A tryptophan, the only one in its chain, sits on a strand of our target, a bacterial YbbR-like domain-containing protein. Around it lie a proline, a pair of glycines and a rim of polar side chains. The binder facing this surface is a 120-residue nanobody.

Target: MRVQTNDPDQPVTQIFVTANVLADIEVTPSLLRFGKDLSFAQVTVKSYVDAPVELREIRTDPHLKATVSAQAIPAHGEVVVSAELIKEKIPEFVKGHVGGLVEITTNLESMPTIHIPIWAQKP

Starting nanobody: DVQLVESGGGLVQAGGSLGLSCAASGTIYTLNIRGWYRQAPGKQREMVATSFKGEPPDYADSAKGRFTISRDNAKNTVYLQMNSLKPEDTAVYYCNYYDFRSFRYSGEYWGQGTQVTVSS

Structure prediction before any mutation:
Amino acid sequence: MRVQTNDPDQPVTQIFVTANVLADIEVTPSLLRFGKDLSFAQVTVKSYVDAPVELREIRTDPHLKATVSAQAIPAHGEVVVSAELIKEKIPEFVKGHVGGLVEITTNLESMPTIHIPIWAQKP
Amino acid sequence: DVQLVESGGGLVQAGGSLGLSCAASGTIYTLNIRGWYRQAPGKQREMVATSFKGEPPDYADSAKGRFTISRDNAKNTVYLQMNSLKPEDTAVYYCNYYDFRSFRYSGEYWGQGTQVTVSS
Repeated sequence: MRVQTNDPDQPVTQIFVTANVLADIEVTPSLLRFGKDLSFAQVTVKSYVDAPVELREIRTDPHLKATVSAQAIPAHGEVVVSAELIKEKIPEFVKGHVGGLVEITTNLESMPTIHIPIWAQKP
Repeated sequence: DVQLVESGGGLVQAGGSLGLSCAASGTIYTLNIRGWYRQAPGKQREMVATSFKGEPPDYADSAKGRFTISRDNAKNTVYLQMNSLKPEDTAVYYCNYYDFRSFRYSGEYWGQGTQVTVSS
């Protein structure tokens, strides 16, 4: 993605860094929210980068299992990240919720790790 | 080193309104959930509302339509506006910040709680 790369008249690093943070990778919705059945959640990870973004290692908290729909995000494309709760590994819902994290490492220097939080409320 | 400073609790008549505020001191990672929970005597603590930047708020069924959660990221603050209060809303209200900076849950913070009492 080079949506807002350098204007010839504006080589300001600050503008580029701001655009890079907002433009390179977008996670939608921004977290994996589990519904009342506590079984399954998905997000879409979209890339605005002009080359494929490799998805290398998936790391999760022990109560999570996560998968990706492909091992690379196509240039200006997207992949789906899916997660399941491993119910026998869920800490007791002492305070009515369970949090956690999915991390995906990449070859992208601007975002070497994609962090995807998870959240589950127990009714 | 994160501390939560709560304010706004008190005594109010049924049908009245009350606003709660909770500010976090210290450094908070940009990926965080803020929320309000409550605990009535003899009951389990339950979620009232939660907020994650960029997503619609999540509300307990008992709060929908009456309570509004909001946040101010620049001030690291979360608010709960409670309208149309009922005696059943009487509880200690706790603010909660869940900070996703660290792998494996290590960023959870709770306030000391503030009493809300709704008289009939």

Every structure and binding effect here comes from a prediction model, not a lab test. Numbering runs sequentially along each chain, with no antibody scheme. Each trial mutates the nanobody and is compared with the parent, the best design so far.

## Trial 1: Y98I

Under Y98I, predicted affinity moves sharply downward. The parent's Tyr98, in CDR3, lies against the target's Gly99 and Trp119, while the mutant cannot be placed reliably. Glycine leaves the backbone exposed, and a flat ring probably covers it better than branched isoleucine.

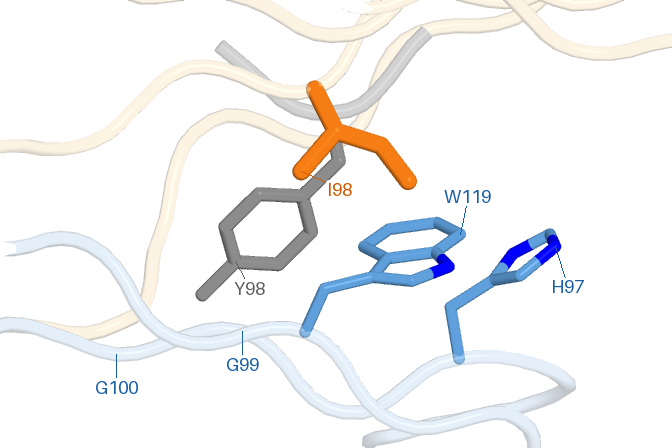
Y98I near the target's Gly99 and Trp119, with the old side chain gray, the new one orange and target residues blue. Each close-up shows one of several predicted models, with close polar atoms joined by dashes; the text goes by what most predictions agree on, which may be fewer bonds.

## Trial 2: L31F, F52W, Y98L, F100Y

The consequence of these four mutations is greatly weakened predicted binding. In the parent, Leu31 (CDR1), Phe52 (CDR2) and Phe100 (CDR3) gather around the target's Pro117. Three side chains grow while Tyr98 loses its ring, and with no dependable model of the complex, the blame can't be divided.

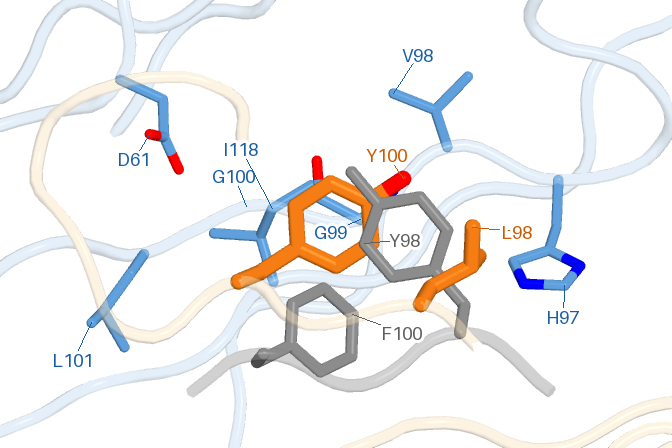
F100Y and Y98L beside the target's Gly99, Gly100 and Ile118.

## Trial 3: L31I, Y98R

If I had to sum up this pair's predicted effect, it'd be much worse. The binding position becomes uncertain. Arginine brings a flexible, charged chain where Tyr98 met the target's Gly99 and Trp119, though reshaping the binder's Leu31 may also contribute.

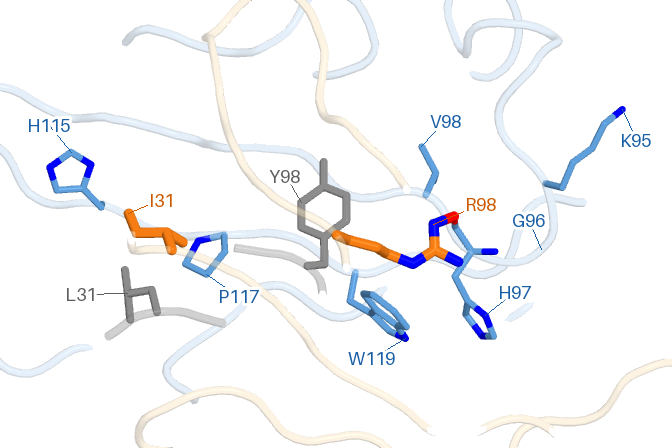
Y98R and L31I with the target's His97, Pro117 and Trp119.

## Trial 4: D58L, F100S

Under D58L and F100S, modelled affinity falls, and no trustworthy complex emerges. Leucine cannot keep the salt bridge from CDR2's Asp58 to the target's Arg33. Serine has little to replace the ring that Phe100 lays against the target's Pro117 and Trp119. Either loss could matter.

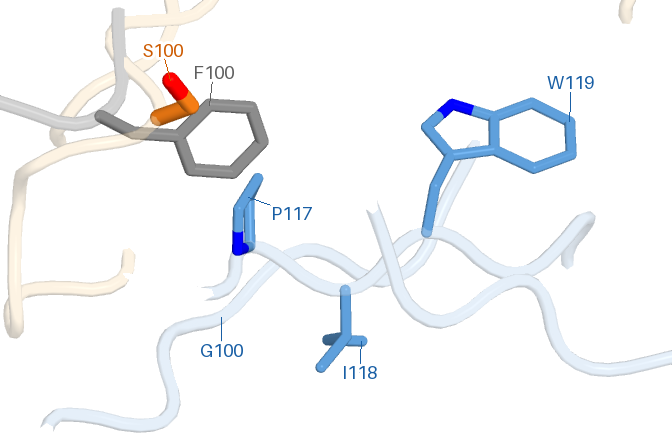
F100S next to the target's Pro117 and Trp119.

## Trial 5: Y29H, E55Y, Y98D, F100N

These mutations bring much weaker predicted binding, again without a settled orientation. The parent's Tyr29 only grazes the target's His115, but its Glu55 hydrogen-bonds to the target's Ser30. Turning both Tyr98 and Phe100 into small polar residues also plausibly strips the cover from the target's Trp119.

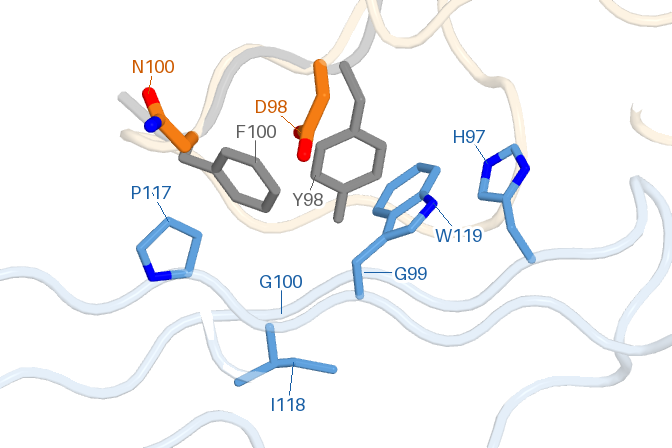
F100N and Y98D, overlaid on the parent's pose, near the target's Gly99, Pro117 and Trp119.

## Trial 6: R104G, S106H

In a word, the prediction for this CDR3 pair is better. The nanobody settles into a somewhat different position. Gly104 keeps the backbone hydrogen bond that arginine made to the target's Asp61, a bond that needs no side chain.

Ser106 had no lasting contact, whereas His106 hydrogen-bonds to the target's Asp61 and rests against its Gly100. Histidine may supply the grip and glycine the flexibility, but neither is tested alone here. Both carry forward in the new parent.

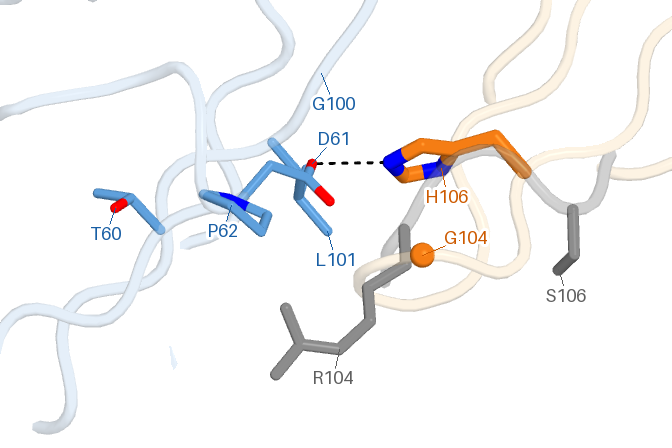
R104G and S106H beside the target's Asp61, Gly100 and Leu101.

## Trial 7: E55K, N96D

Under E55K and N96D, expected affinity drops steeply, and the complex is too uncertain to read. The parent's Glu55, in CDR2, leans on the target's Pro29 and hydrogen-bonds to Ser30 and its backbone. Lysine cannot accept such bonds. The other mutation adds a charge where Asn96 just brushed the target's His97.

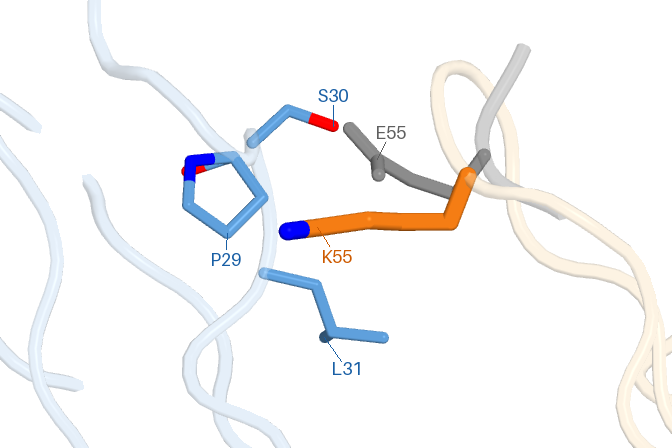
E55K, overlaid on the parent's pose, by the target's Pro29, Ser30 and Leu31.

## Trial 8: E55S

The consequence of E55S is weakened predicted binding. Serine only skims the target loop that glutamate held, losing the hydrogen bonds to Ser30. The binder's Lys53 gains a backbone bond to that same residue, apparently too little to compensate. Glutamate's reach and carboxylate both seem useful.

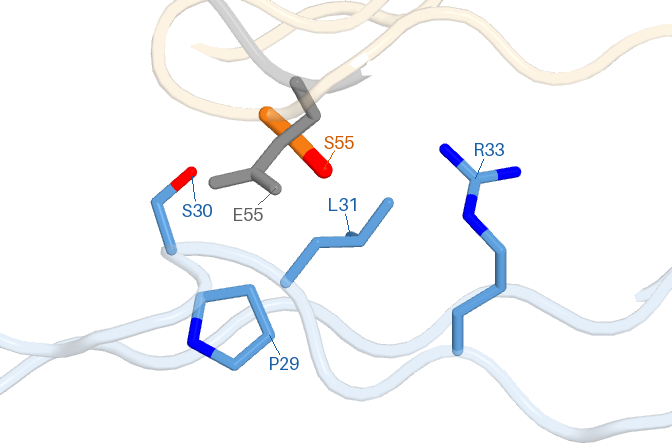
E55S facing the target's Pro29, Ser30, Leu31 and Arg33.

## Trial 9: F52I

I'd sum up the forecast for F52I as far worse. Phenylalanine spans the target's Ser30, Leu31 and Pro117, and isoleucine keeps only Leu31. The binder's Phe100 also slips off the target's Trp119. Despite new contacts elsewhere, greasiness alone seems insufficient: the ring's shape probably lets it bridge loop and strand.

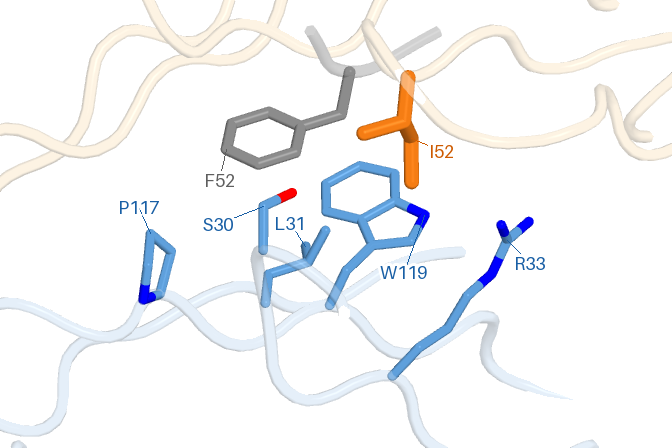
F52I among the target's Ser30, Leu31 and Pro117.

## Trial 10: F103P

Under F103P, computed affinity moves upward. Proline keeps phenylalanine's contacts with the target's Arg59, Thr60 and Glu103, but touches Asp61 and Leu101 less. The binder's Phe100 trades the target's Trp119 for Ile118, and framework Tyr37 loses its hydrogen bond to the target's His97.

These contacts don't explain the gain. Proline restricts the backbone, so it may hold CDR3 in a useful shape. The mutation joins the parent.

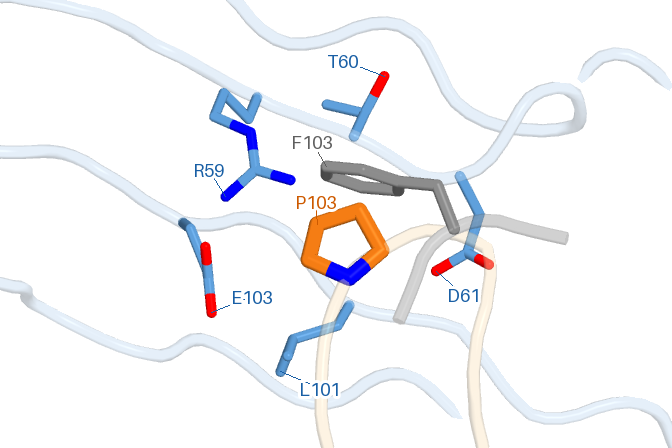
F103P against the target's Arg59, Thr60 and Glu103.

## Trial 11: H106Y

H106Y results in greatly weakened modelled binding. Histidine hydrogen-bonds to the target's Asp61 and touches Leu101, while tyrosine lies against the target's Phe93 and Gly99 instead. The binder's Phe52 also leaves the target's Ser30 and Pro117. The longer side chain probably cannot fit where histidine makes its bond.

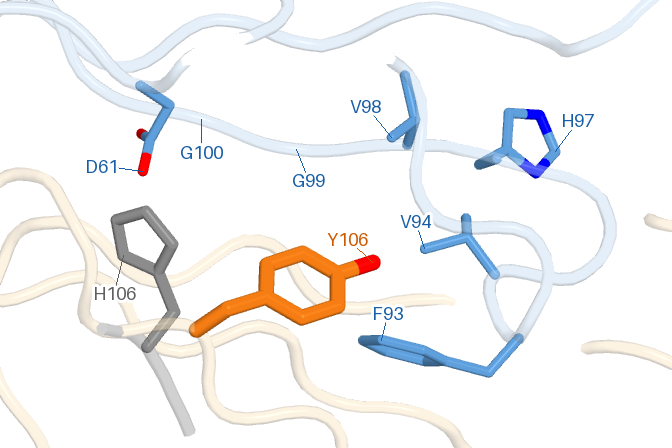
H106Y with the target's Asp61, Phe93 and Gly99.

## Trial 12: R34M, D58E, Y105D, E108D

My one-word summary of this prediction is better. Position 58 swaps its salt bridge with the target's Arg33 for a hydrogen bond to Gln121, and CDR3's Asp108 gains one to the target's His97, where glutamate had no regular partner.

Position 34 stays out of contact, and position 105 still only grazes the target's Asp61. The binder's Phe100 returns to the target's Trp119. The new hydrogen bonds may help, but no single mutation can take credit. All four enter the parent.

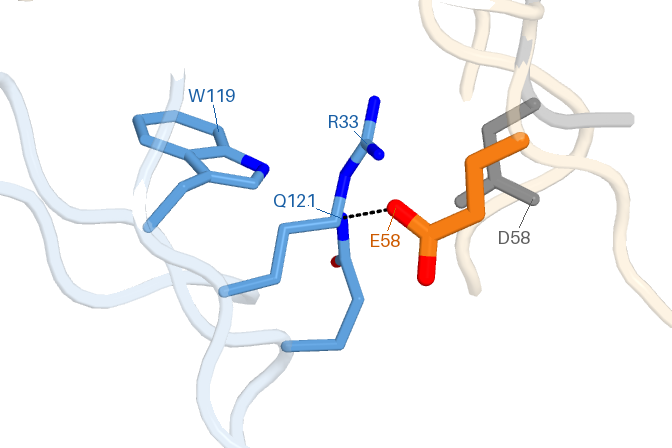
D58E near the target's Arg33, Trp119 and Gln121.

## Trial 13: F100S, H106L

Under this pair, predicted affinity falls a long way. Ser100 touches the target's Leu101 and Pro117 but misses Trp119, and Leu106 loses histidine's hold on the target's Asp61. The nanobody repositions, pulling its Tyr98 off the tryptophan too. Removing two anchors together likely unseats CDR3.

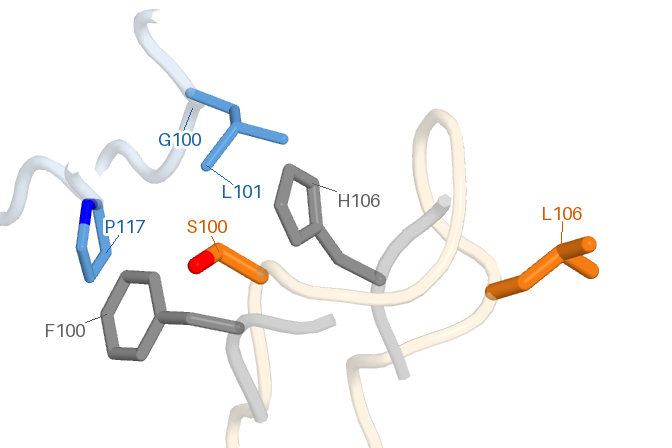
F100S and H106L near the target's Gly100, Leu101 and Pro117, with the old binder overlaid on the new pose.

## Trial 14: I33L

The consequence of I33L is essentially preserved predicted binding. Either side chain at this CDR1 position sits against the target's Trp119, suggesting some freedom in hydrophobic shape. The binder's Tyr37 loses touch with the target's Gly96 at little apparent cost. The parent keeps isoleucine.

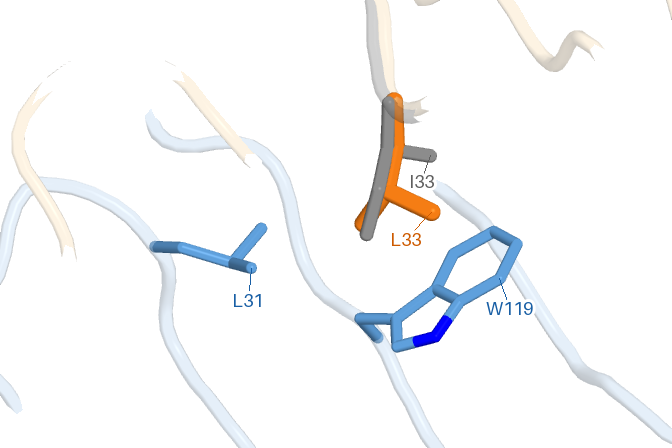
I33L beside the target's Leu31 and Trp119.

## Trial 15: T30P, I33A, E58D, H106S

In a word, the modelled result is worse. Position 30 stays clear of the target, and Ala33 still reaches the target's Trp119. Asp58 regains the salt bridge to the target's Arg33 in place of the Gln121 bond, while Ser106 gives up all of histidine's contacts. That loss is a plausible cause, though not an isolated one.

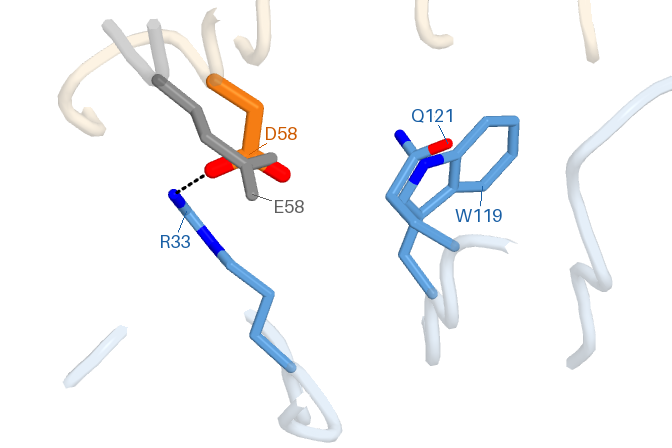
E58D with the target's Arg33, Trp119 and Gln121.

## Trial 16: T50R

Under T50R, expected affinity moves far downward. Threonine, in CDR2, lightly touches the target's Trp119 and Gln121. Arginine presses against the tryptophan, and framework Met47 loses contact with the glutamine. The contacts hardly explain so large a drop, but a long, charged chain may crowd this spot.

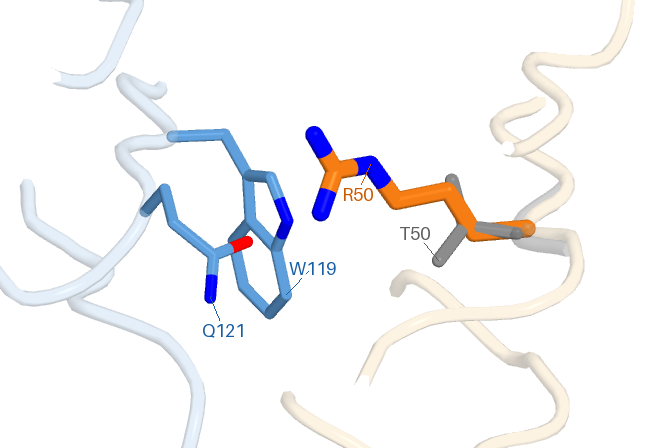
T50R next to the target's Trp119 and Gln121.

## Trial 17: L31D

L31D leads to weakened predicted binding. The binder's leucine only brushes the target's His115, and aspartate only brushes Pro117, so the contacts say little. A charge may be unwelcome beside this nonpolar patch.

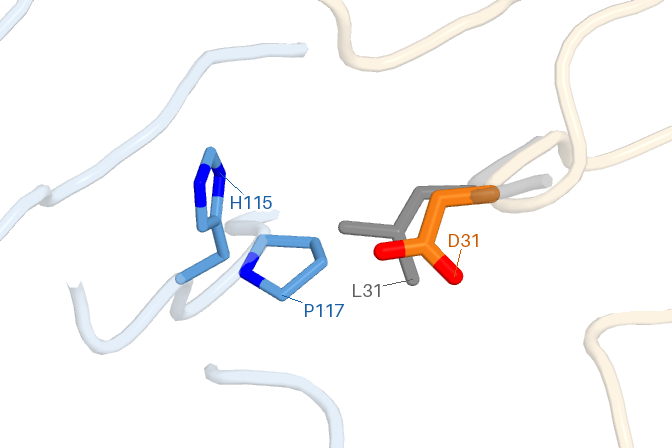
L31D near the target's His115 and Pro117.

## Trial 18: L31I, F52W, Y98S, F100S

I'd call the computed outcome of these four much worse. Ser98 and Ser100 hydrogen-bond to the target's His97 and Gly100 backbone respectively, but both abandon Trp119. The binder's Trp52 reaches that tryptophan while losing the target's Ser30 and Pro117, and Ile31 remains marginal. Small polar contacts seem a poor trade for the rings, though the effects are entangled.

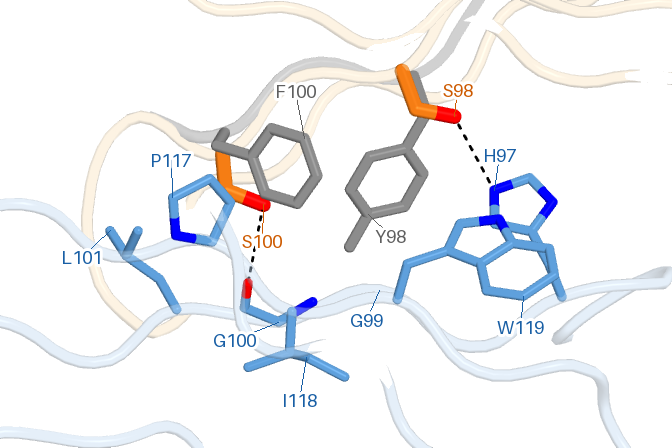
F100S and Y98S with the target's His97, Gly100, Pro117 and Trp119.

## The final design

The best design comes from trial 12 and carries R34M, D58E, F103P, R104G, Y105D, S106H and E108D. It is predicted to bind far better than the start, with a confidently modelled interface.

Final nanobody: DVQLVESGGGLVQAGGSLGLSCAASGTIYTLNIMGWYRQAPGKQREMVATSFKGEPPEYADSAKGRFTISRDNAKNTVYLQMNSLKPEDTAVYYCNYYDFRSPGDHGDYWGQGTQVTVSS

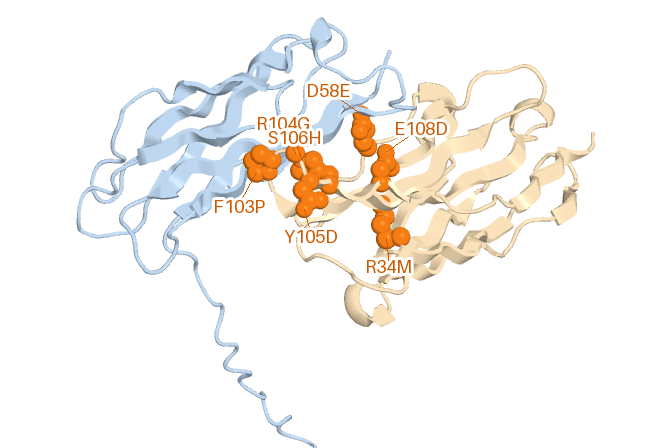
The final complex, with the target pale blue, the binder pale orange and side chains that differ from the start as orange spheres.

## What this target wants

The predictions favor an aromatic core: the binder's Tyr98 and Phe100 over the target's Gly99, Gly100 and Trp119, and Phe52 bridging the target's Leu31 and Pro117. Single mutations support Tyr98 and Phe52, while Phe100 only ever changes in company. Binder position 33 takes isoleucine or leucine against the tryptophan.

At the rim, they favor Glu55 for the target's Ser30, and His106 plus the backbone of Gly104 for the target's Asp61, with proline at binder position 103. Glu58 and Asp108, bonding to the target's Gln121 and His97, are supported only as part of a group.

The models argue against replacing the core rings with aliphatic or small polar side chains, shortening Glu55 to serine, or enlarging His106 to tyrosine. They also disfavor arginine at binder position 50 and aspartate at 31, even though the residues they replace make only light contact.